The binder, a nanobody, covers a patch of its target where exposed helix faces meet a short loop, mixing greasy side chains with acidic ones. The target is a DUF3368 domain-containing protein from Chloroflexota.

Target sequence: MNAPVFVSNSSPIIGFERLNALDLLQQLTTTLHVPEAVRREVFGARSAPDWIIVRSISQPLSSLSLSPRLGAGEREAIALALELQPRYLLLDDLAARRAAQSLNITVIGTVGLLILARQKELVDALKPYLDSLLALDFRISKTVYQLALRQVGEELN
Starting nanobody, the first template: QVQLQESGGGLVQAGGSLRLSCAASGRTFSIAIMGWFRQAPGKEREFVAAVNWVGGKTYNADSVKGRFTISRDNAKNTVSLQMNSLKPEDTAVYYCAAASRHLARPEYFAYWGQGTQVTVSS

Predicted complex (target, then binder):
Amino acid sequence: MNAPVFVSNSSPIIGFERLNALDLLQQLTTTLHVPEAVRREVFGARSAPDWIIVRSISQPLSSLSLSPRLGAGEREAIALALELQPRYLLLDDLAARRAAQSLNITVIGTVGLLILARQKELVDALKPYLDSLLALDFRISKTVYQLALRQVGEELN
Amino acid sequence: QVQLQESGGGLVQAGGSLRLSCAASGRTFSIAIMGWFRQAPGKEREFVAAVNWVGGKTYNADSVKGRFTISRDNAKNTVSLQMNSLKPEDTAVYYCAAASRHLARPEYFAYWGQGTQVTVSS
Repeated sequence: MNAPVFVSNSSPIIGFERLNALDLLQQLTTTLHVPEAVRREVFGARSAPDWIIVRSISQPLSSLSLSPRLGAGEREAIALALELQPRYLLLDDLAARRAAQSLNITVIGTVGLLILARQKELVDALKPYLDSLLALDFRISKTVYQLALRQVGEELN
Repeated sequence: QVQLQESGGGLVQAGGSLRLSCAASGRTFSIAIMGWFRQAPGKEREFVAAVNWVGGKTYNADSVKGRFTISRDNAKNTVSLQMNSLKPEDTAVYYCAAASRHLARPEYFAYWGQGTQVTVSS
């Protein structure tokens, strides 16, 4: 059986990096594929970890008819997902997620990845990670926060 | 690579207190959990306490619960173990340890300090 493929935009990688949890992201994905625009945005002059693979895009972006309001990283990540057909494309922005879904790409966001980590018992509790994301000014609606905790049995009292 | 350096061990009378400290250096962004283990002569190394870097949840072995308090300083990449009401049975080499996994299970601790001796006299 082949290992599942994961493609990511910048926001999920930045979120896990700021949580000091890149190793957790590696445990969830094993390897993670990113386009050059995402590599530049996340790492700049720094080296990416060796488990994050930078990939070229062979199809011209102009042929995809993506909204110009999407950032370069989002457009390239969607294009790469069309070529690689990943298990998940890691995206947080709502407009980018909807664009990917209209192209039949399965998406997951940073909160979804943390839920998965809890469900796989890679962490003891979800709540501290969500609270840390909020403290770092990641946008998590109250509805999403409450539903995520309920899904893993950590309901608010 | 993560390097751990303990300090604060020594000789103390029963009922006394000590504070151990551990500084982490190197790839410290890999650390998810830091903690303390101890090993008395002729015994297996045993878990004492740990703290999760995210959110600060602490874990204590039953034998030290209520007497030992682990704390962290993320900015300085340090953990401390405040040991109160010390007993002769607490005599051991105390090891600082760290894990990159986000669960406080003894088998996940992969980085170890050299150890610091704590001796509690009656």

Structures and outcomes alike are computed: the effect of each mutation is inferred from how a structure prediction model rates the interface, not from an experiment. Residues are numbered sequentially along each chain, not by an antibody scheme.

On the target, the patch includes L19, N20, A21, D23, L24 and Q27 on one side, the loop E121, L122, V123 and D124 in the middle, and P128, Y129 and S132 on the other side. In the starting model, the binder reaches it mainly through CDR2 and CDR3. V54 lies against target P128 and Y129, and Y59 hydrogen-bonds to target D124. In CDR3, R101 rests on target Q27, H102 contacts target A21, V123 and Y129 and hydrogen-bonds to Y129, and L103 sits against target L122, V123 and D124.

Each candidate below changes the current template, which is replaced only when a candidate is predicted to do better.

## Candidate 1: V54L + R105F

In CDR2, V54 packs against target P128 and Y129. In CDR3, R105 has no lasting contact with the target. If V54L + R105F were the only difference from the template, would predicted binding remain the same?

Result: No, it would decrease, and by a large margin; the template stays. The model no longer places the binder with confidence, so there are no new contacts to read. R105F swaps a positive charge for a bulky aromatic ring, which may be harmful, but V54L changes at the same time and the two effects cannot be separated.

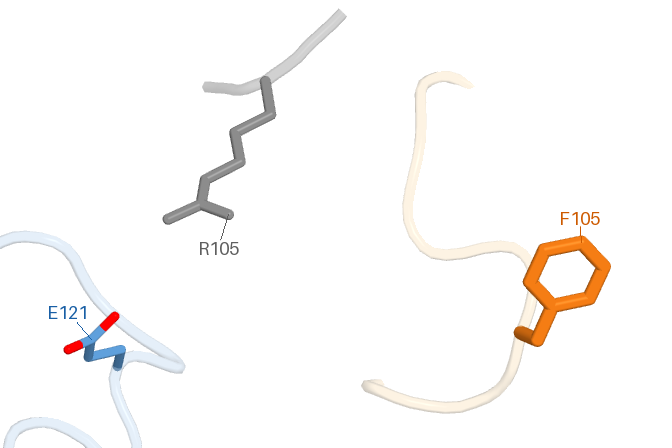
Binder mutation R105F laid onto the earlier design's pose, near target E121 (old side chain gray, new one orange, target blue). These views use one predicted model apiece and draw its polar contacts as dashes; the text follows the consensus of the predictions, so the two can differ.

## Candidate 2: K57V + H102P

K57, in CDR2, makes only slight contact with target D124. H102, in CDR3, nestles among target A21, V123 and Y129 and hydrogen-bonds to Y129. Is K57V + H102P a gain-of-affinity change?

Result: No, it is predicted to reduce affinity greatly, and the template is kept. The binding pose becomes unreliable. Proline lacks histidine's polar aromatic ring, so losing the H102 contacts is a plausible cause, though K57V also removes a positive charge beside an acidic residue.

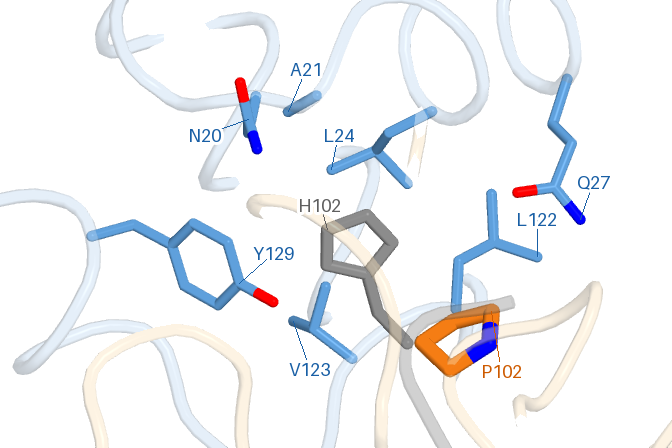
Binder mutation H102P laid onto the earlier design's pose, with target N20, A21, L24, Q27, L122, V123 and Y129.

## Candidate 3: S30R + R105K

S30, in CDR1, only grazes target D23, while R105 in CDR3 still has no steady partner. What is the likely effect of S30R + R105K?

Result: Likely a gain in binding, a clear one in the prediction, so this candidate becomes the template. R30 now forms a salt bridge with target D23, and K105 remains without a steady contact. Pairing a positive side chain with an acidic one probably helps, although R105K has not been tested apart from it.

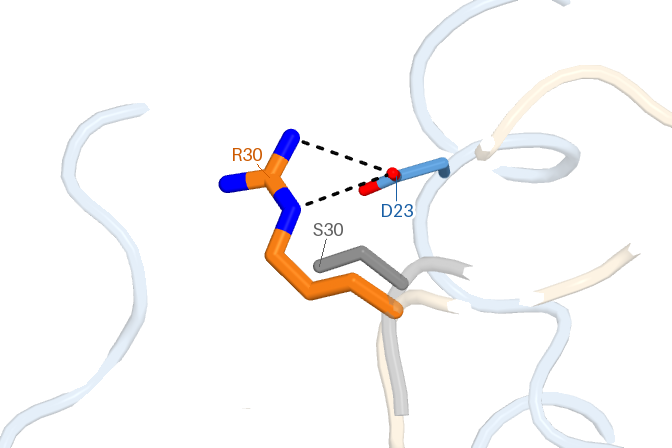
Binder mutation S30R with target D23.

## Candidate 4: Y59A + L103N

The template now carries R30 and K105. Its Y59, in CDR2, hydrogen-bonds to target D124, and L103, in CDR3, packs against target L122, V123 and D124. If Y59A + L103N were the only difference from the template, would predicted binding remain the same?

Result: No, it would decrease sharply; the template stands. No dependable interface is modelled. Alanine cannot make tyrosine's side-chain hydrogen bond, and asparagine is more polar than leucine, so either mutation could contribute.

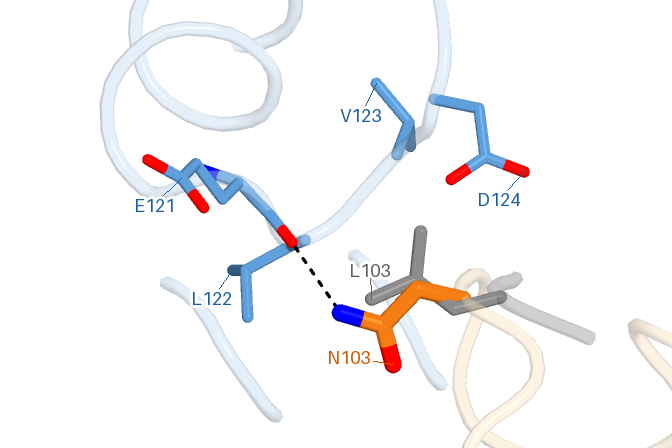
Binder mutation L103N with target E121, L122, V123 and D124.

## Candidate 5: L103N + K105R

L103N returns, removing the leucine that covers target L122, V123 and D124. This time its partner is K105R, at a CDR3 position with no steady target contact. Is L103N + K105R a gain-of-affinity change?

Result: No, affinity is predicted to fall steeply, and the template is unchanged. Again the model cannot settle on a pose. K105R keeps the positive charge and restores the starting residue, so suspicion falls on L103N, where a polar side chain replaces a greasy one. The pair still does not prove it.

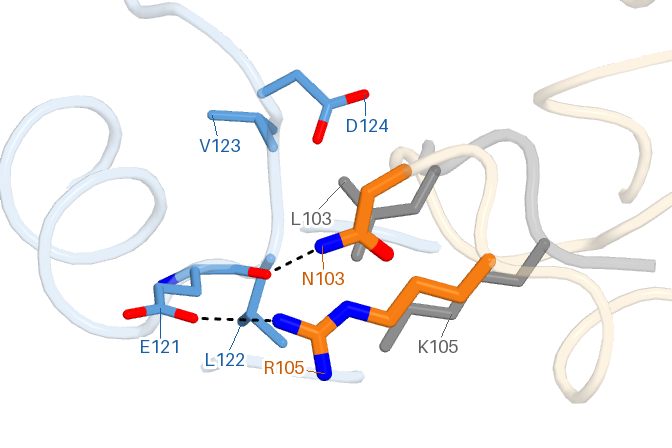
Binder mutations L103N and K105R with target E121, L122, V123 and D124.

## Candidate 6: Y59A + A99S

Y59A also returns, taking away the CDR2 tyrosine that hydrogen-bonds to target D124. Beside it is A99S, at a CDR3 position with no steady target contact. What is the likely effect of Y59A + A99S?

Result: Likely a large loss in binding, according to the prediction; the template is retained. The complex is not modelled with confidence. Loss of the tyrosine's hydrogen-bonding group is a reasonable suspect, but A99S is not cleared, since no candidate tests it alone.

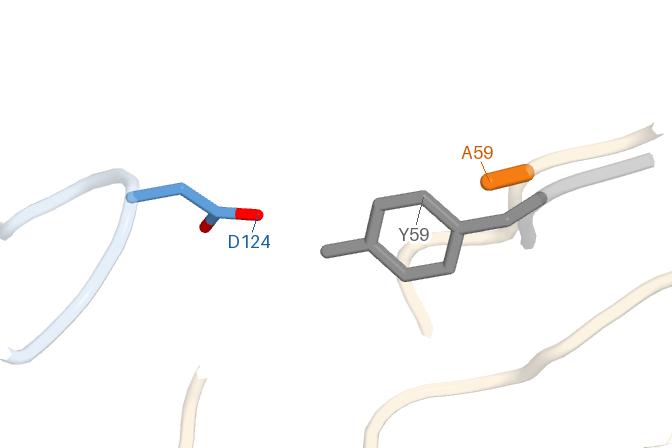
Binder mutation Y59A with target D124.

## Candidate 7: W53S + L103M

In CDR2, W53 packs against target N20. In CDR3, L103 still covers target L122, V123 and D124. If W53S + L103M were the only difference from the template, would predicted binding remain the same?

Result: No, it would drop substantially, so the template carries on. No trustworthy contacts remain to compare. W53S replaces a large aromatic side chain with a small polar one, whereas methionine stays hydrophobic like leucine. The first change looks more drastic, but the pair leaves the blame open.

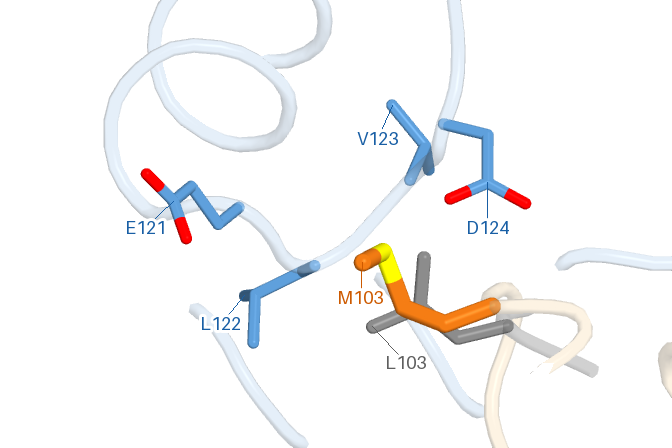
Binder mutation L103M with target E121, L122, V123 and D124.

## Candidate 8: F29L + S100N

F29, in CDR1, makes marginal contact with target N20. S100, in CDR3, packs against target D23 and hydrogen-bonds to it. Is F29L + S100N a gain-of-affinity change?

Result: No, predicted affinity is about the same, and the template is not replaced. L29 touches target N20 as lightly as before, while N100 loses the hydrogen bond and keeps only a slight contact with target D23. The contacts do not explain why that loss costs so little.

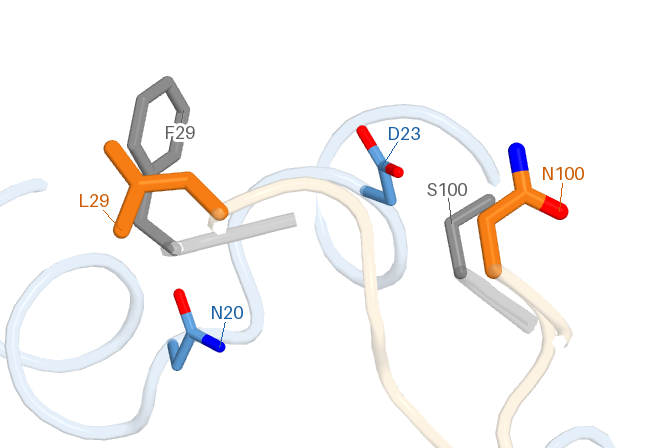
Binder mutations S100N and F29L with target N20 and D23.

## Candidate 9: F29T + S100T

The same two positions change again, from the same template: F29 beside target N20, and S100 bonded to target D23. What is the likely effect of F29T + S100T?

Result: Likely a large gain in binding, by the model's estimate, and this candidate becomes the new template. T100 keeps both the hydrogen bond and the packing with target D23, and T29 still only brushes target N20. Threonine retains serine's hydroxyl, which fits the preserved bond, but these contacts do not account for the size of the gain or show which mutation drives it.

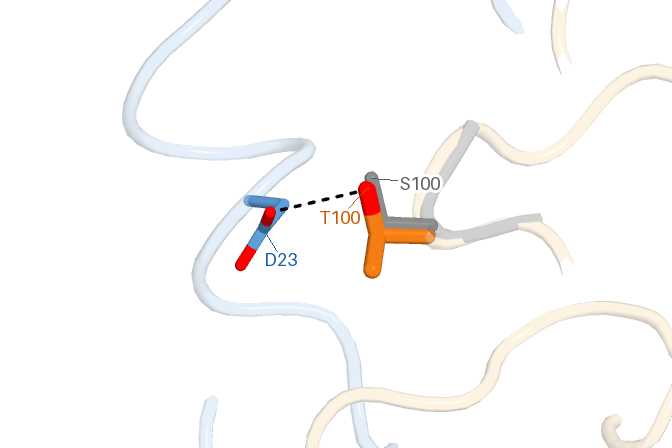
Binder mutation S100T with target D23.

## Candidate 10: T28S + R30K

The template now has T29 and T100 as well. In CDR1, T28 lightly touches target N20 and R30 holds its salt bridge with target D23. If T28S + R30K were the only difference from the template, would predicted binding remain the same?

Result: No, it would decrease heavily; the template remains. K30 only skims target D23, and S28 has no steady contact. Elsewhere, T100 loses its hydrogen bond and packing with target D23, and V54 loses target P128. Lysine is also positive, so charge alone seems insufficient here, with the caveat that T28S came along.

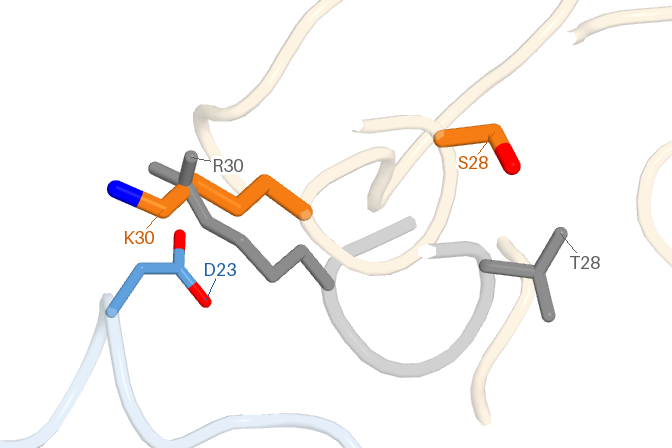
Binder mutations R30K and T28S with target D23.

## Candidate 11: K57H + L103F

In this template, K57 in CDR2 forms a salt bridge with target D124, close to where L103 packs against target L122, V123 and D124. Is K57H + L103F a gain-of-affinity change?

Result: No, it is predicted to reduce affinity by a wide margin, and the template holds. The model gives no clear binding arrangement. Histidine is usually less positively charged than lysine, which could weaken the pairing with D124, while phenylalanine is bulkier than leucine. Either could matter.

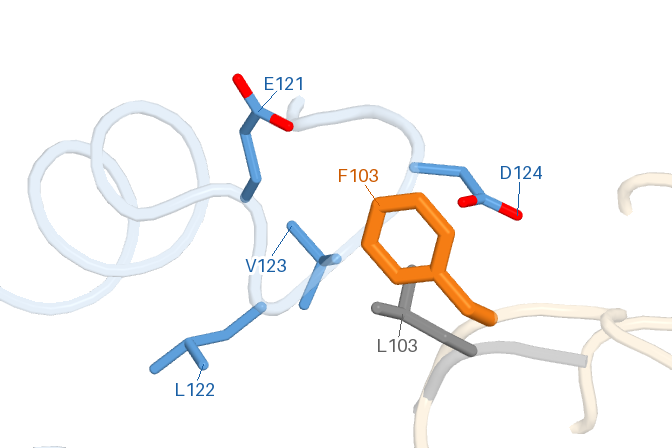
Binder mutation L103F with target E121, L122, V123 and D124.

## Candidate 12: G55A + L103F

L103F appears again, in place of the leucine on target L122, V123 and D124. Its partner is G55A in CDR2, where the glycine sits lightly against target P128 and S132. What is the likely effect of G55A + L103F?

Result: Likely a severe loss in binding, as predicted, with the template left as it was. The interface cannot be read reliably. Both mutations add bulk, so crowding is possible. L103F is common to this candidate and the previous one, which raises suspicion without isolating it.

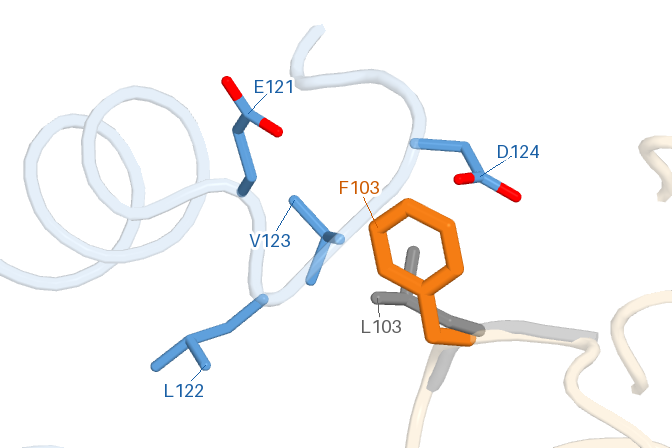
Binder mutation L103F, here paired with G55A, with target E121, L122, V123 and D124.

## Candidate 13: T29F + L103K

T29F brings back the starting CDR1 residue, at a position that only grazes target N20. L103K puts a positive charge where leucine packs against target L122, V123 and D124. If T29F + L103K were the only difference from the template, would predicted binding remain the same?

Result: No, it would decrease, clearly though less drastically than in many other candidates; the template is kept. K103 packs against target E121, L122, V123 and D124 and gains a salt bridge with D124. N52 gains a hydrogen bond to target Y129, and the backbone of A104 gains one to target D124. In exchange, K57 loses its salt bridge with D124, T100 its hydrogen bond to target D23, and V54 its packing on target P128. One likely reading is that the two lysines compete for the same acidic residue.

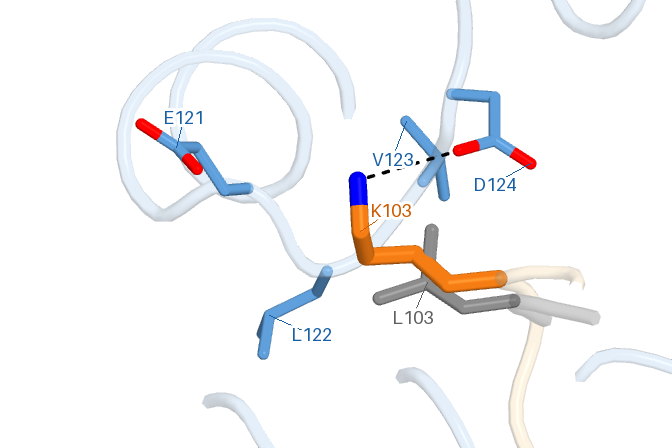
Binder mutation L103K with target E121, L122, V123 and D124.

## Candidate 14: G55N + L103Q

G55 again lies lightly against target P128 and S132, and L103 against target L122, V123 and D124. Is G55N + L103Q a gain-of-affinity change?

Result: No, predicted affinity falls dramatically, and the template does not change. The modelled pose is too uncertain to interpret. Glutamine is polar where leucine is greasy, and asparagine is larger than glycine, so both are plausible contributors.

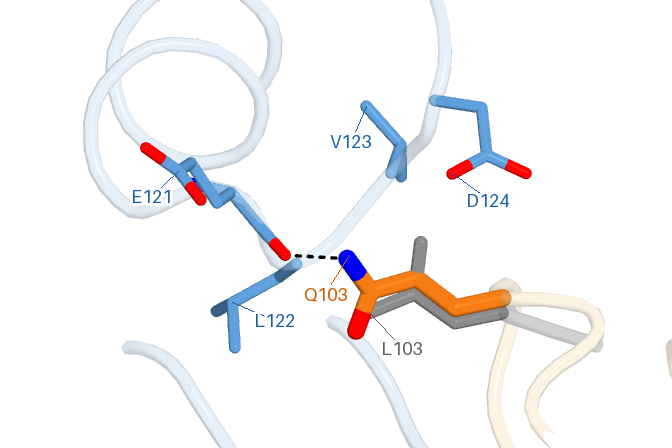
Binder mutation L103Q with target E121, L122, V123 and D124.

## Candidate 15: V54I + R101P

V54, in CDR2, packs against target P128 and Y129, and R101, in CDR3, against target Q27. What is the likely effect of V54I + R101P?

Result: Likely a very large loss in binding, on the model's prediction, so the template stays in place. No confident arrangement survives. Proline replaces a long, charged side chain with a short, uncharged one, probably the harsher change, since isoleucine remains hydrophobic. The pair cannot confirm this.

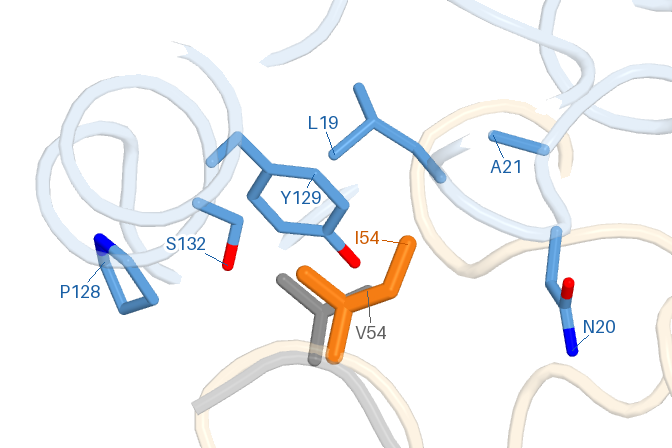
Binder mutation V54I laid onto the earlier design's pose, with target L19, N20, A21, P128, Y129 and S132.

## What this target wants from a binder

The best design overall is candidate 9, which carries F29T, S30R, S100T and R105K relative to the start. It is predicted to be far better than the starting nanobody, with moderate confidence in its interface.

Best design: QVQLQESGGGLVQAGGSLRLSCAASGRTTRIAIMGWFRQAPGKEREFVAAVNWVGGKTYNADSVKGRFTISRDNAKNTVSLQMNSLKPEDTAVYYCAAATRHLAKPEYFAYWGQGTQVTVSS

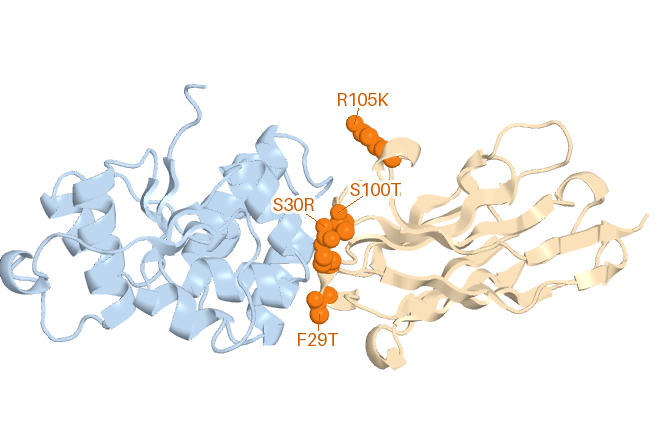
The whole final complex, target pale blue and binder pale orange, with side chains that differ from the start shown as orange spheres.

The predictions favor answering the target's acidic residues with matched partners. For target D23, that means arginine at binder position 30 and a small hydroxyl side chain at position 100; lysine at 30 accompanies a large loss. For target D124, it means K57 and Y59, with both candidates containing Y59A faring badly.

Between these polar contacts, the predictions favor leucine at 103 against target L122 and V123. Asparagine, glutamine, methionine, phenylalanine and lysine all appear there in losing candidates, though always with a second mutation. V54, H102 and R101 are also best kept, as the variants tried there lose too, again only in pairs. G55 likewise seems best left small.

Position 29 is a reminder to stay cautious: threonine arrives with the largest gain, yet its contact hardly changes. The safest course is to preserve the charged pairs and the greasy centre, avoid proline at 101 and 102, and test single mutations where pairs leave the cause unclear.